Side-chain replacements in an antibody Fv against a Bacillus DUF5640 domain-containing protein

The starting design was an antibody Fv: VH: QVQLVQSGAEVKKPGSSVKVSCKASGGSFGESFFIWVRQAPGQGLEWMGRILTIILFPNYAQKFQGRVTITADKSTTTAYMELSSLRSEDTAVYYCARQEYSEALHGLKDWGQGTLVTVSS VL: DIQMTQSPSTLSASVGDRVTITCRASQSVFSNLAWYQQKPGKAPKLLIYKASSLQSGVPSRFSGSGSGTEFTLTISSLQPDDFATYYCQQNSVSSSTFGQGTKLEIK

Its target was a DUF5640 domain-containing protein from Bacillus: MRFHKLLLASIFTLVLLAGCSSDSSKVVGEWVDQFGVMTFEFKKDGAYTLDSGYGGNEGTYEVDGKNLTLNFNDQTLKFAYNFNGDKLELKGEGDVQPIVLTKVE

Co-folded model of the target and the binder:
Amino acid sequence: MRFHKLLLASIFTLVLLAGCSSDSSKVVGEWVDQFGVMTFEFKKDGAYTLDSGYGGNEGTYEVDGKNLTLNFNDQTLKFAYNFNGDKLELKGEGDVQPIVLTKVE
Amino acid sequence: QVQLVQSGAEVKKPGSSVKVSCKASGGSFGESFFIWVRQAPGQGLEWMGRILTIILFPNYAQKFQGRVTITADKSTTTAYMELSSLRSEDTAVYYCARQEYSEALHGLKDWGQGTLVTVSS
Amino acid sequence: DIQMTQSPSTLSASVGDRVTITCRASQSVFSNLAWYQQKPGKAPKLLIYKASSLQSGVPSRFSGSGSGTEFTLTISSLQPDDFATYYCQQNSVSSSTFGQGTKLEIK
């Protein structure tokens, strides 16, 4: 099974295993920001939801080794990401403070 | 130093909509909550909703859900509040306020001058 | 939404008095409570945040205390500039709510 996956990856999914697979699986789950105002859920199929009380959106996400990208409606929001211990940090463009996410188990 | 300048007073008919603007200068527009609070004549403060500009994502008080729309435009550093299906009880001064995302759940230290909206029956 | 109830609704006091205004939440808001002063025709002014933290530029005669569901604003020695209406505000992750206000009048 593991060897079978690595063999198939050598043709068209080897790049996927080089690091993106690791980060992609780390992102999967439910995360709350440091102030409790945003709850993200990143699903295995590439879907996400964001809930912040009486509001929410949903769409797709991608992780490419440098950036986590959210796509919803006709908008795209790109964040530089960093795993710092058990936290996921998302930093938007410009001179901004990062969003610090803690995983909910 | 943060300044919030709101659009001018409006007189509206019942059943119409109003859109109030809040132009911000100073501070970081892209890292802020913009909050809308109203106050009917002789009455208390009423929280309507907010938008977090990092993700352009609003939250609304349950009372206003379905009637209020809060938006922000980063290119003009302007937040907006639109209230639809106006009634005479919507006559109030509408305030915008600003809060840094890094100080979420603190208080509202930056306020606009207020916009009087009068809904005549 | 969380209900915030202030008491009293109106308070008469003299310069130099110690006054207390209370604010009760319908459920725990932890320490996520702010106090505001508002004078007629003006926007509210933040006094206290996080239940007990004094906002920069606010006189030290103002103090806040409490957590959970019960909070107090105290003015230790009332000054002429302090006659105003006072509001508490809770901040939750989904929404926020103001108390109905306390009008502080000169006796």

All structures and binding effects were computed, and none was checked by experiment. Binder residues carry a VH or VL prefix, and numbering is sequential along each chain.

The Fv sat with CDR-H2 against hydrophobic target strands. VH L52, I54 and I55 together covered target M38, L50, L77, F79 and I99, while VH F57 lay along a glycine-rich loop. In CDR-H3, VH Y101 hydrogen-bonded to target D33. CDR-L3 touched target G36, G53 and Y54. This design was the first parent, the best so far against which a candidate was judged.

Candidate 1. VH S102V/VL V93L was predicted to impair binding. In the parent, VH S102 in CDR-H3 grazed target F35, and VL V93 in CDR-L3 rested on target G36. Both replacements added bulk beside the same target loop, but the candidate could not be placed reliably, so the cause stayed unclear.

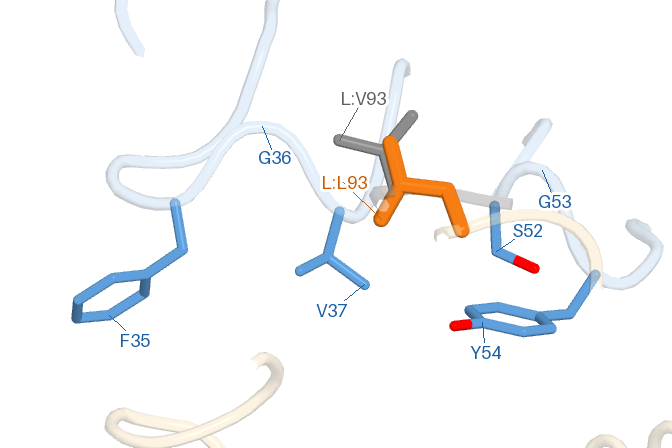
VL V93L, with the old side chain gray, the new one orange, and target F35, G36, V37 and Y54 among the residues in blue. Throughout, dashed lines are the polar contacts of just the one model drawn; the description keeps to bonds found in a majority of the models.

Candidate 2. VH S102Y/VL V93L was disfavored by the calculation. With an aromatic ring replacing the serine near target F35, the binding mode was again uncertain. Both candidates shared VL V93L, but the leucine was never tried alone and could not be assigned the blame.

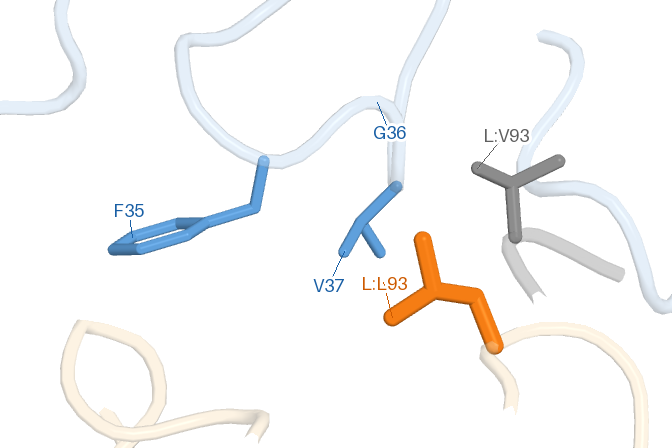
VL V93L beside target F35, G36 and V37.

Candidate 3. VH Y101F/VL S94D was expected to be a weaker binder. Phenylalanine lacked the hydroxyl available to bond with target D33, and aspartate put a charge where serine had touched target G53 and Y54. Either could have been costly, though no dependable model emerged. The starting design remained the parent.

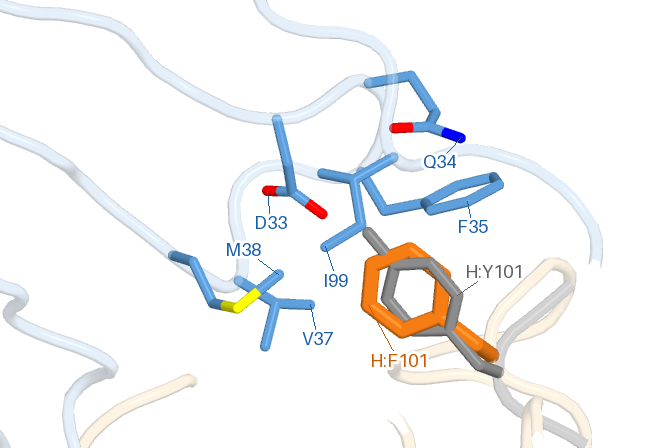
VH Y101F with target D33, F35, M38 and I99.

Candidate 4. VH F57H/VL S94V was predicted to improve binding and became the parent. VH F57 had lain against target S52, G55, G56 and N57. Histidine kept the N57 contact, reached target L50 and F72, and hydrogen-bonded to target Y48, suggesting that a polar ring suited this partly polar site. VL V94 lost the serine's loop contacts. Elsewhere, VH A104 and L105 met target V37, while VH N59 lost its bond to the target S52 backbone.

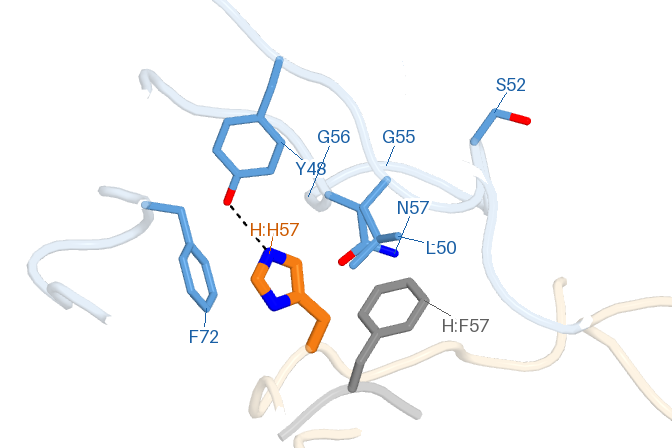
VH F57H with target Y48, L50, N57 and F72.

Candidate 5. VH E31Q/Y101F was predicted to diminish binding. In CDR-H1, VH Q31 kept the contacts with target V96 and Q97 and added a bond to the target G92 backbone. VH F101 still lay against target F35 and M38 but lost the tyrosine's bonds to target D33 and Q34. The Fv shifted, and VH H57 parted from target Y48, N57 and F72. These losses plausibly outweighed the gains.

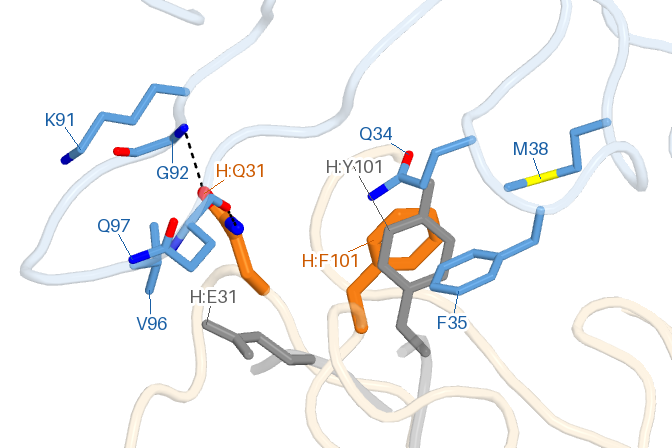
VH E31Q/Y101F with target Q34, F35, M38, G92, V96 and Q97.

Candidate 6. VH R50K/L105M was expected to be a much weaker binder. VH R50 in CDR-H2 had formed a salt bridge with target D51 and a hydrogen bond to the backbone of target V37, which VH L105 also touched. Lysine kept the charge but perhaps could not span both partners as arginine's broad tip had. The model was too uncertain to confirm this.

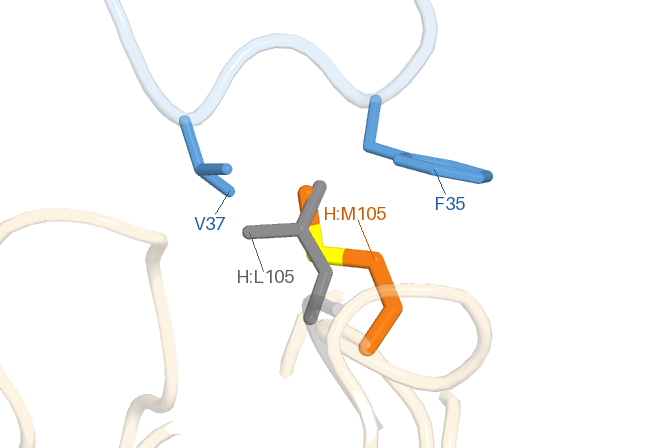
VH L105M laid onto the parent's pose, with target F35 and V37.

Candidate 7. VH I55F/VL V93R was predicted to boost binding and was carried forward. VH I55 had touched target M38, L50 and F79. Phenylalanine kept these and reached target F40, L70 and I99, apparently filling the hydrophobic surface more completely. VL V93 had no lasting partner in this parent, whereas arginine lay along target G36 and V37 and hydrogen-bonded to T39. Either replacement could have supplied the gain.

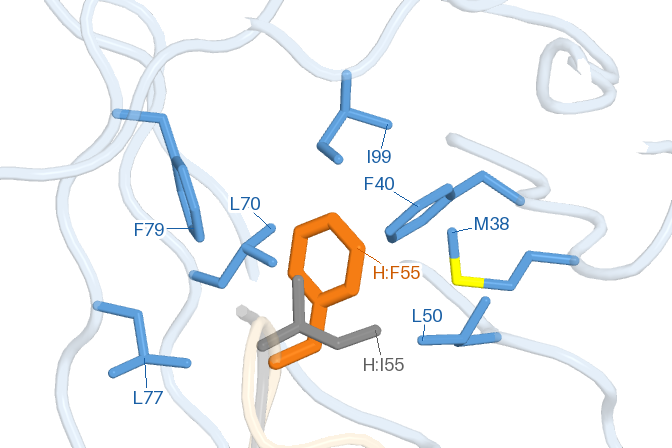
VH I55F among target M38, F40, L50, L70, F79 and I99.

Candidate 8. VH F33I/N59Y was strongly disfavored by the calculation. VH F33 in CDR-H1 had covered target V37, and VH N59 in CDR-H2 had only brushed target D51 and N57. Removing one ring may have uncovered the valine, and adding another may have crowded the target loop, but no reliable complex was obtained.

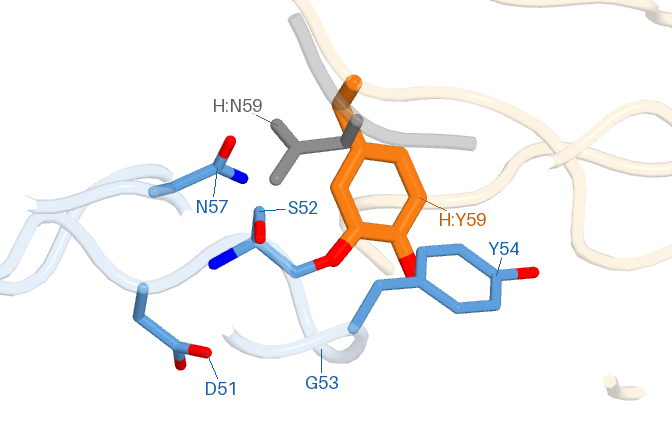
VH N59Y beside target D51, S52, G53, Y54 and N57.

Candidate 9. VH L56A/VL R93N was predicted to impair binding severely. VH L56 in CDR-H2 had lightly touched target F72, Q75 and L77, and alanine reached only Q75. VL N93 gave up the arginine's contacts with target G36, V37 and T39 and merely skimmed G53 and Y54. The salt bridge from VH R50 to target D51 also disappeared, suggesting that the shorter side chains loosened the wider interface.

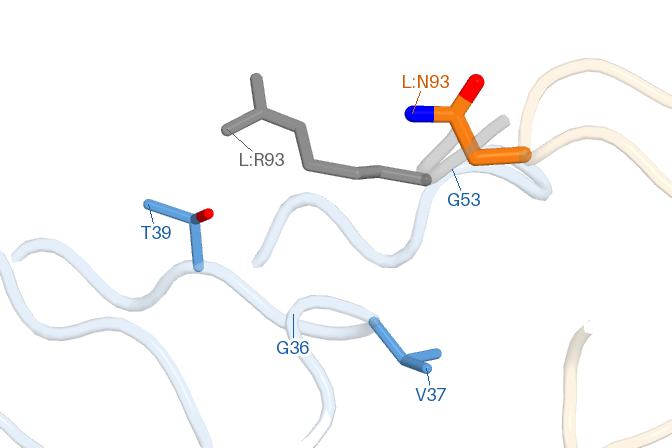
VL R93N with target G36, V37, T39 and G53.

Candidate 10. VL L33F/S92Y was favored by the calculation and became the parent. Neither position, in CDR-L1 and CDR-L3 respectively, touched the target consistently before or after, so direct contacts did not explain the result. The effect may have been indirect: VH N59 gained a bond to the target L50 backbone and contact with target Y54, although other CDR-H2 contacts with target L50 and N57 were lost.

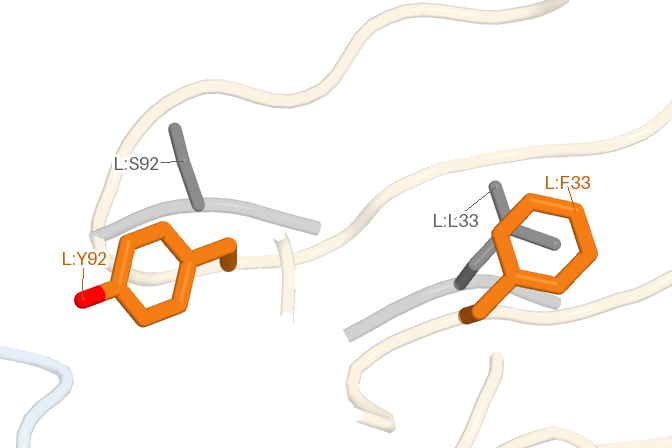
VL L33F/S92Y, with no target residue near enough to draw.

Candidate 11. VH F55W/H57M was predicted to diminish binding sharply. VH F55 had been nestled among target M38, F40, L70, F79, L90 and I99, where tryptophan may have been too large. Methionine was a poor substitute for the histidine's hydrogen bonding to target Y48 and the N57 backbone. Without a trustworthy placement, both explanations remained inferences.

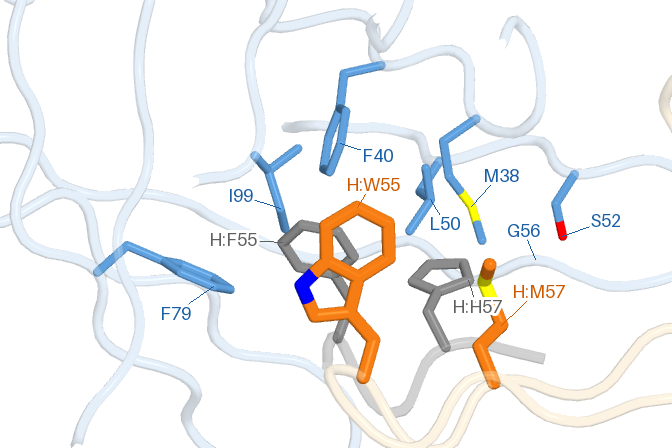
VH F55W/H57M with target M38, F40, L50, F79 and I99.

Candidate 12. VH I54L/Y101Q was expected to be a far weaker binder. Leucine changed the branching of a side chain that had fitted against target F79 and I99. Glutamine could still form hydrogen bonds but lacked the ring that had lain against target F35, M38 and I99. Polarity alone may have been insufficient there, though the new contacts could not be established.

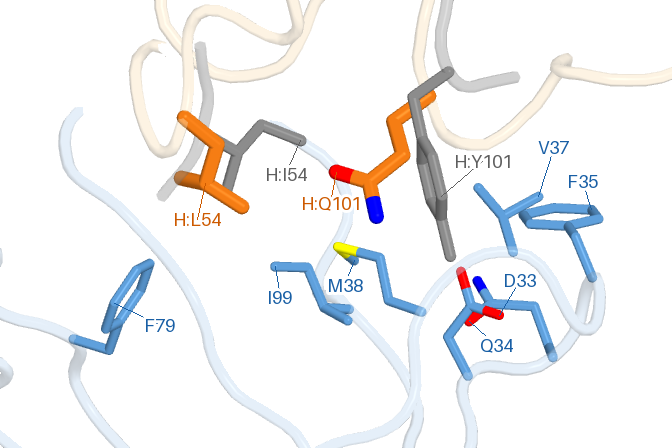
VH I54L/Y101Q with target D33, F35, M38, F79 and I99.

Candidate 13. VH R50I/S102Y was heavily disfavored by the calculation. VH I50 touched target Y54 but lost the arginine's links to target D51 and the V37 backbone. VH Y102, where serine had grazed target F35, met target Q97 and P98 and bonded to the Q97 backbone. The Fv moved, separating VH F33 from target V37 and VH F55 from target L90. The new contacts apparently could not offset these losses.

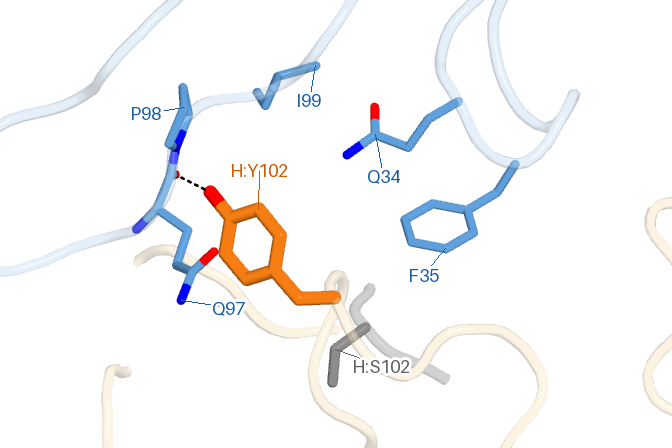
VH S102Y with target F35, Q97 and P98.

Candidate 14. VH Y101G/VL S95I was predicted to impair binding greatly. Glycine removed the whole side chain that had engaged target D33, Q34, F35, M38 and I99, and probably made CDR-H3 more flexible. Isoleucine added bulk where VL S95 had met target Y54. The resulting binding mode was unresolved.

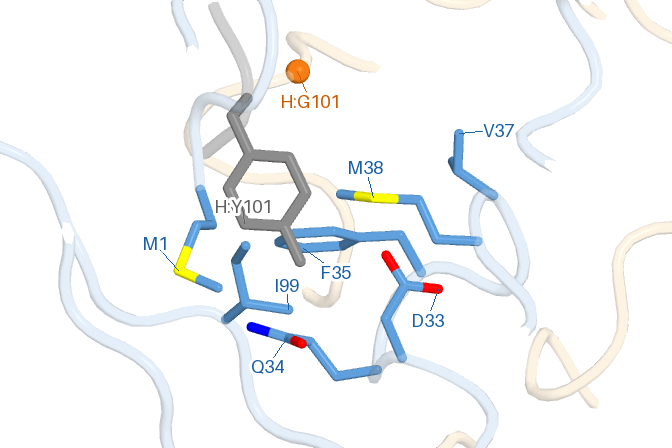
VH Y101G with target D33, Q34, F35, M38 and I99.

Candidate 15. VH L56Y/VL S96A was expected to be a stronger binder and was kept. VH L56 had rested against target Q75 and L77. Tyrosine retained the L77 contact, and its backbone hydrogen-bonded to Q75. VL position 96 had no persistent target contact as either serine or alanine. VL R93 gained contact with target Y54, while VH L105 left target F35. These small changes did not clearly explain the gain.

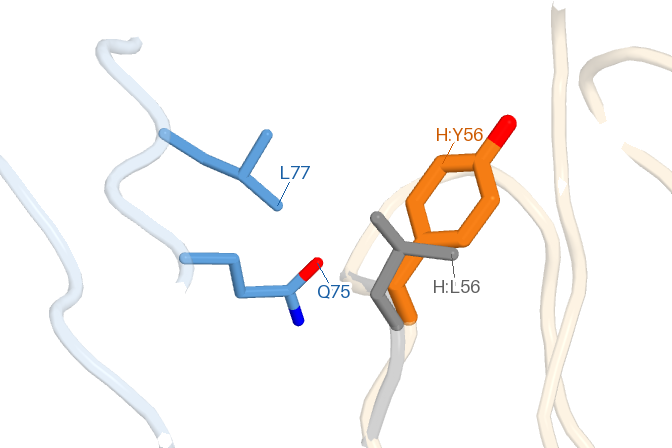
VH L56Y with target Q75 and L77.

Candidate 15 was the best design overall: VH: QVQLVQSGAEVKKPGSSVKVSCKASGGSFGESFFIWVRQAPGQGLEWMGRILTIFYHPNYAQKFQGRVTITADKSTTTAYMELSSLRSEDTAVYYCARQEYSEALHGLKDWGQGTLVTVSS VL: DIQMTQSPSTLSASVGDRVTITCRASQSVFSNFAWYQQKPGKAPKLLIYKASSLQSGVPSRFSGSGSGTEFTLTISSLQPDDFATYYCQQNYRVSATFGQGTKLEIK

It carried VH I55F/L56Y/F57H and VL L33F/S92Y/V93R/S94V/S96A. Its interface was modeled with confidence, and it was expected to be a much stronger binder than the starting design.

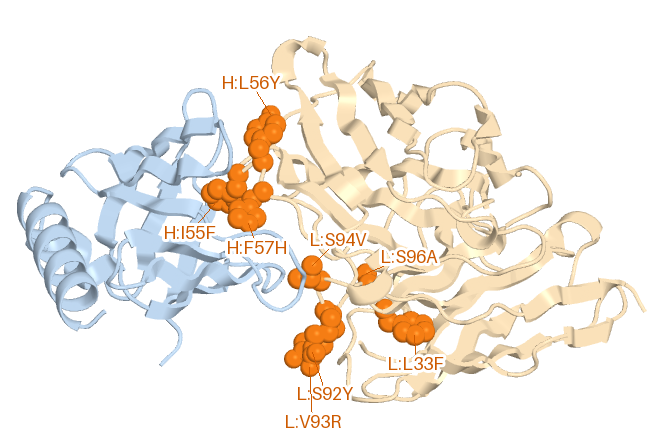
The whole final complex, with the target pale blue, the binder pale orange and side chains that differ from the start as orange spheres.

Against this target, the predictions favored a hydrophobic CDR-H2 over the strands: VH L52 and I54 against target M38, F79 and I99, phenylalanine at VH 55 reaching target F40, L70 and L90, and tyrosine at VH 56 beside target L77. Around this patch they favored side chains with specific polar partners: histidine at VH 57 for target Y48, arginine at VH 50 for target D51 and the V37 backbone, and asparagine at VH 59 for the target backbone at L50, D51 and Y54. Tyrosine at VH 101 offered both a ring for target F35 and hydrogen bonds to D33 and Q34. VH F33 covered target V37, and VL R93, V94 and S95 gathered around target Y54.

The predictions disfavored every candidate that replaced VH R50 or Y101, even conservatively. They also disfavored those that enlarged VH F55, N59 or S102, or shortened VH L56 and VL R93 together. Because all replacements came in pairs, these preferences at single positions remained inferences.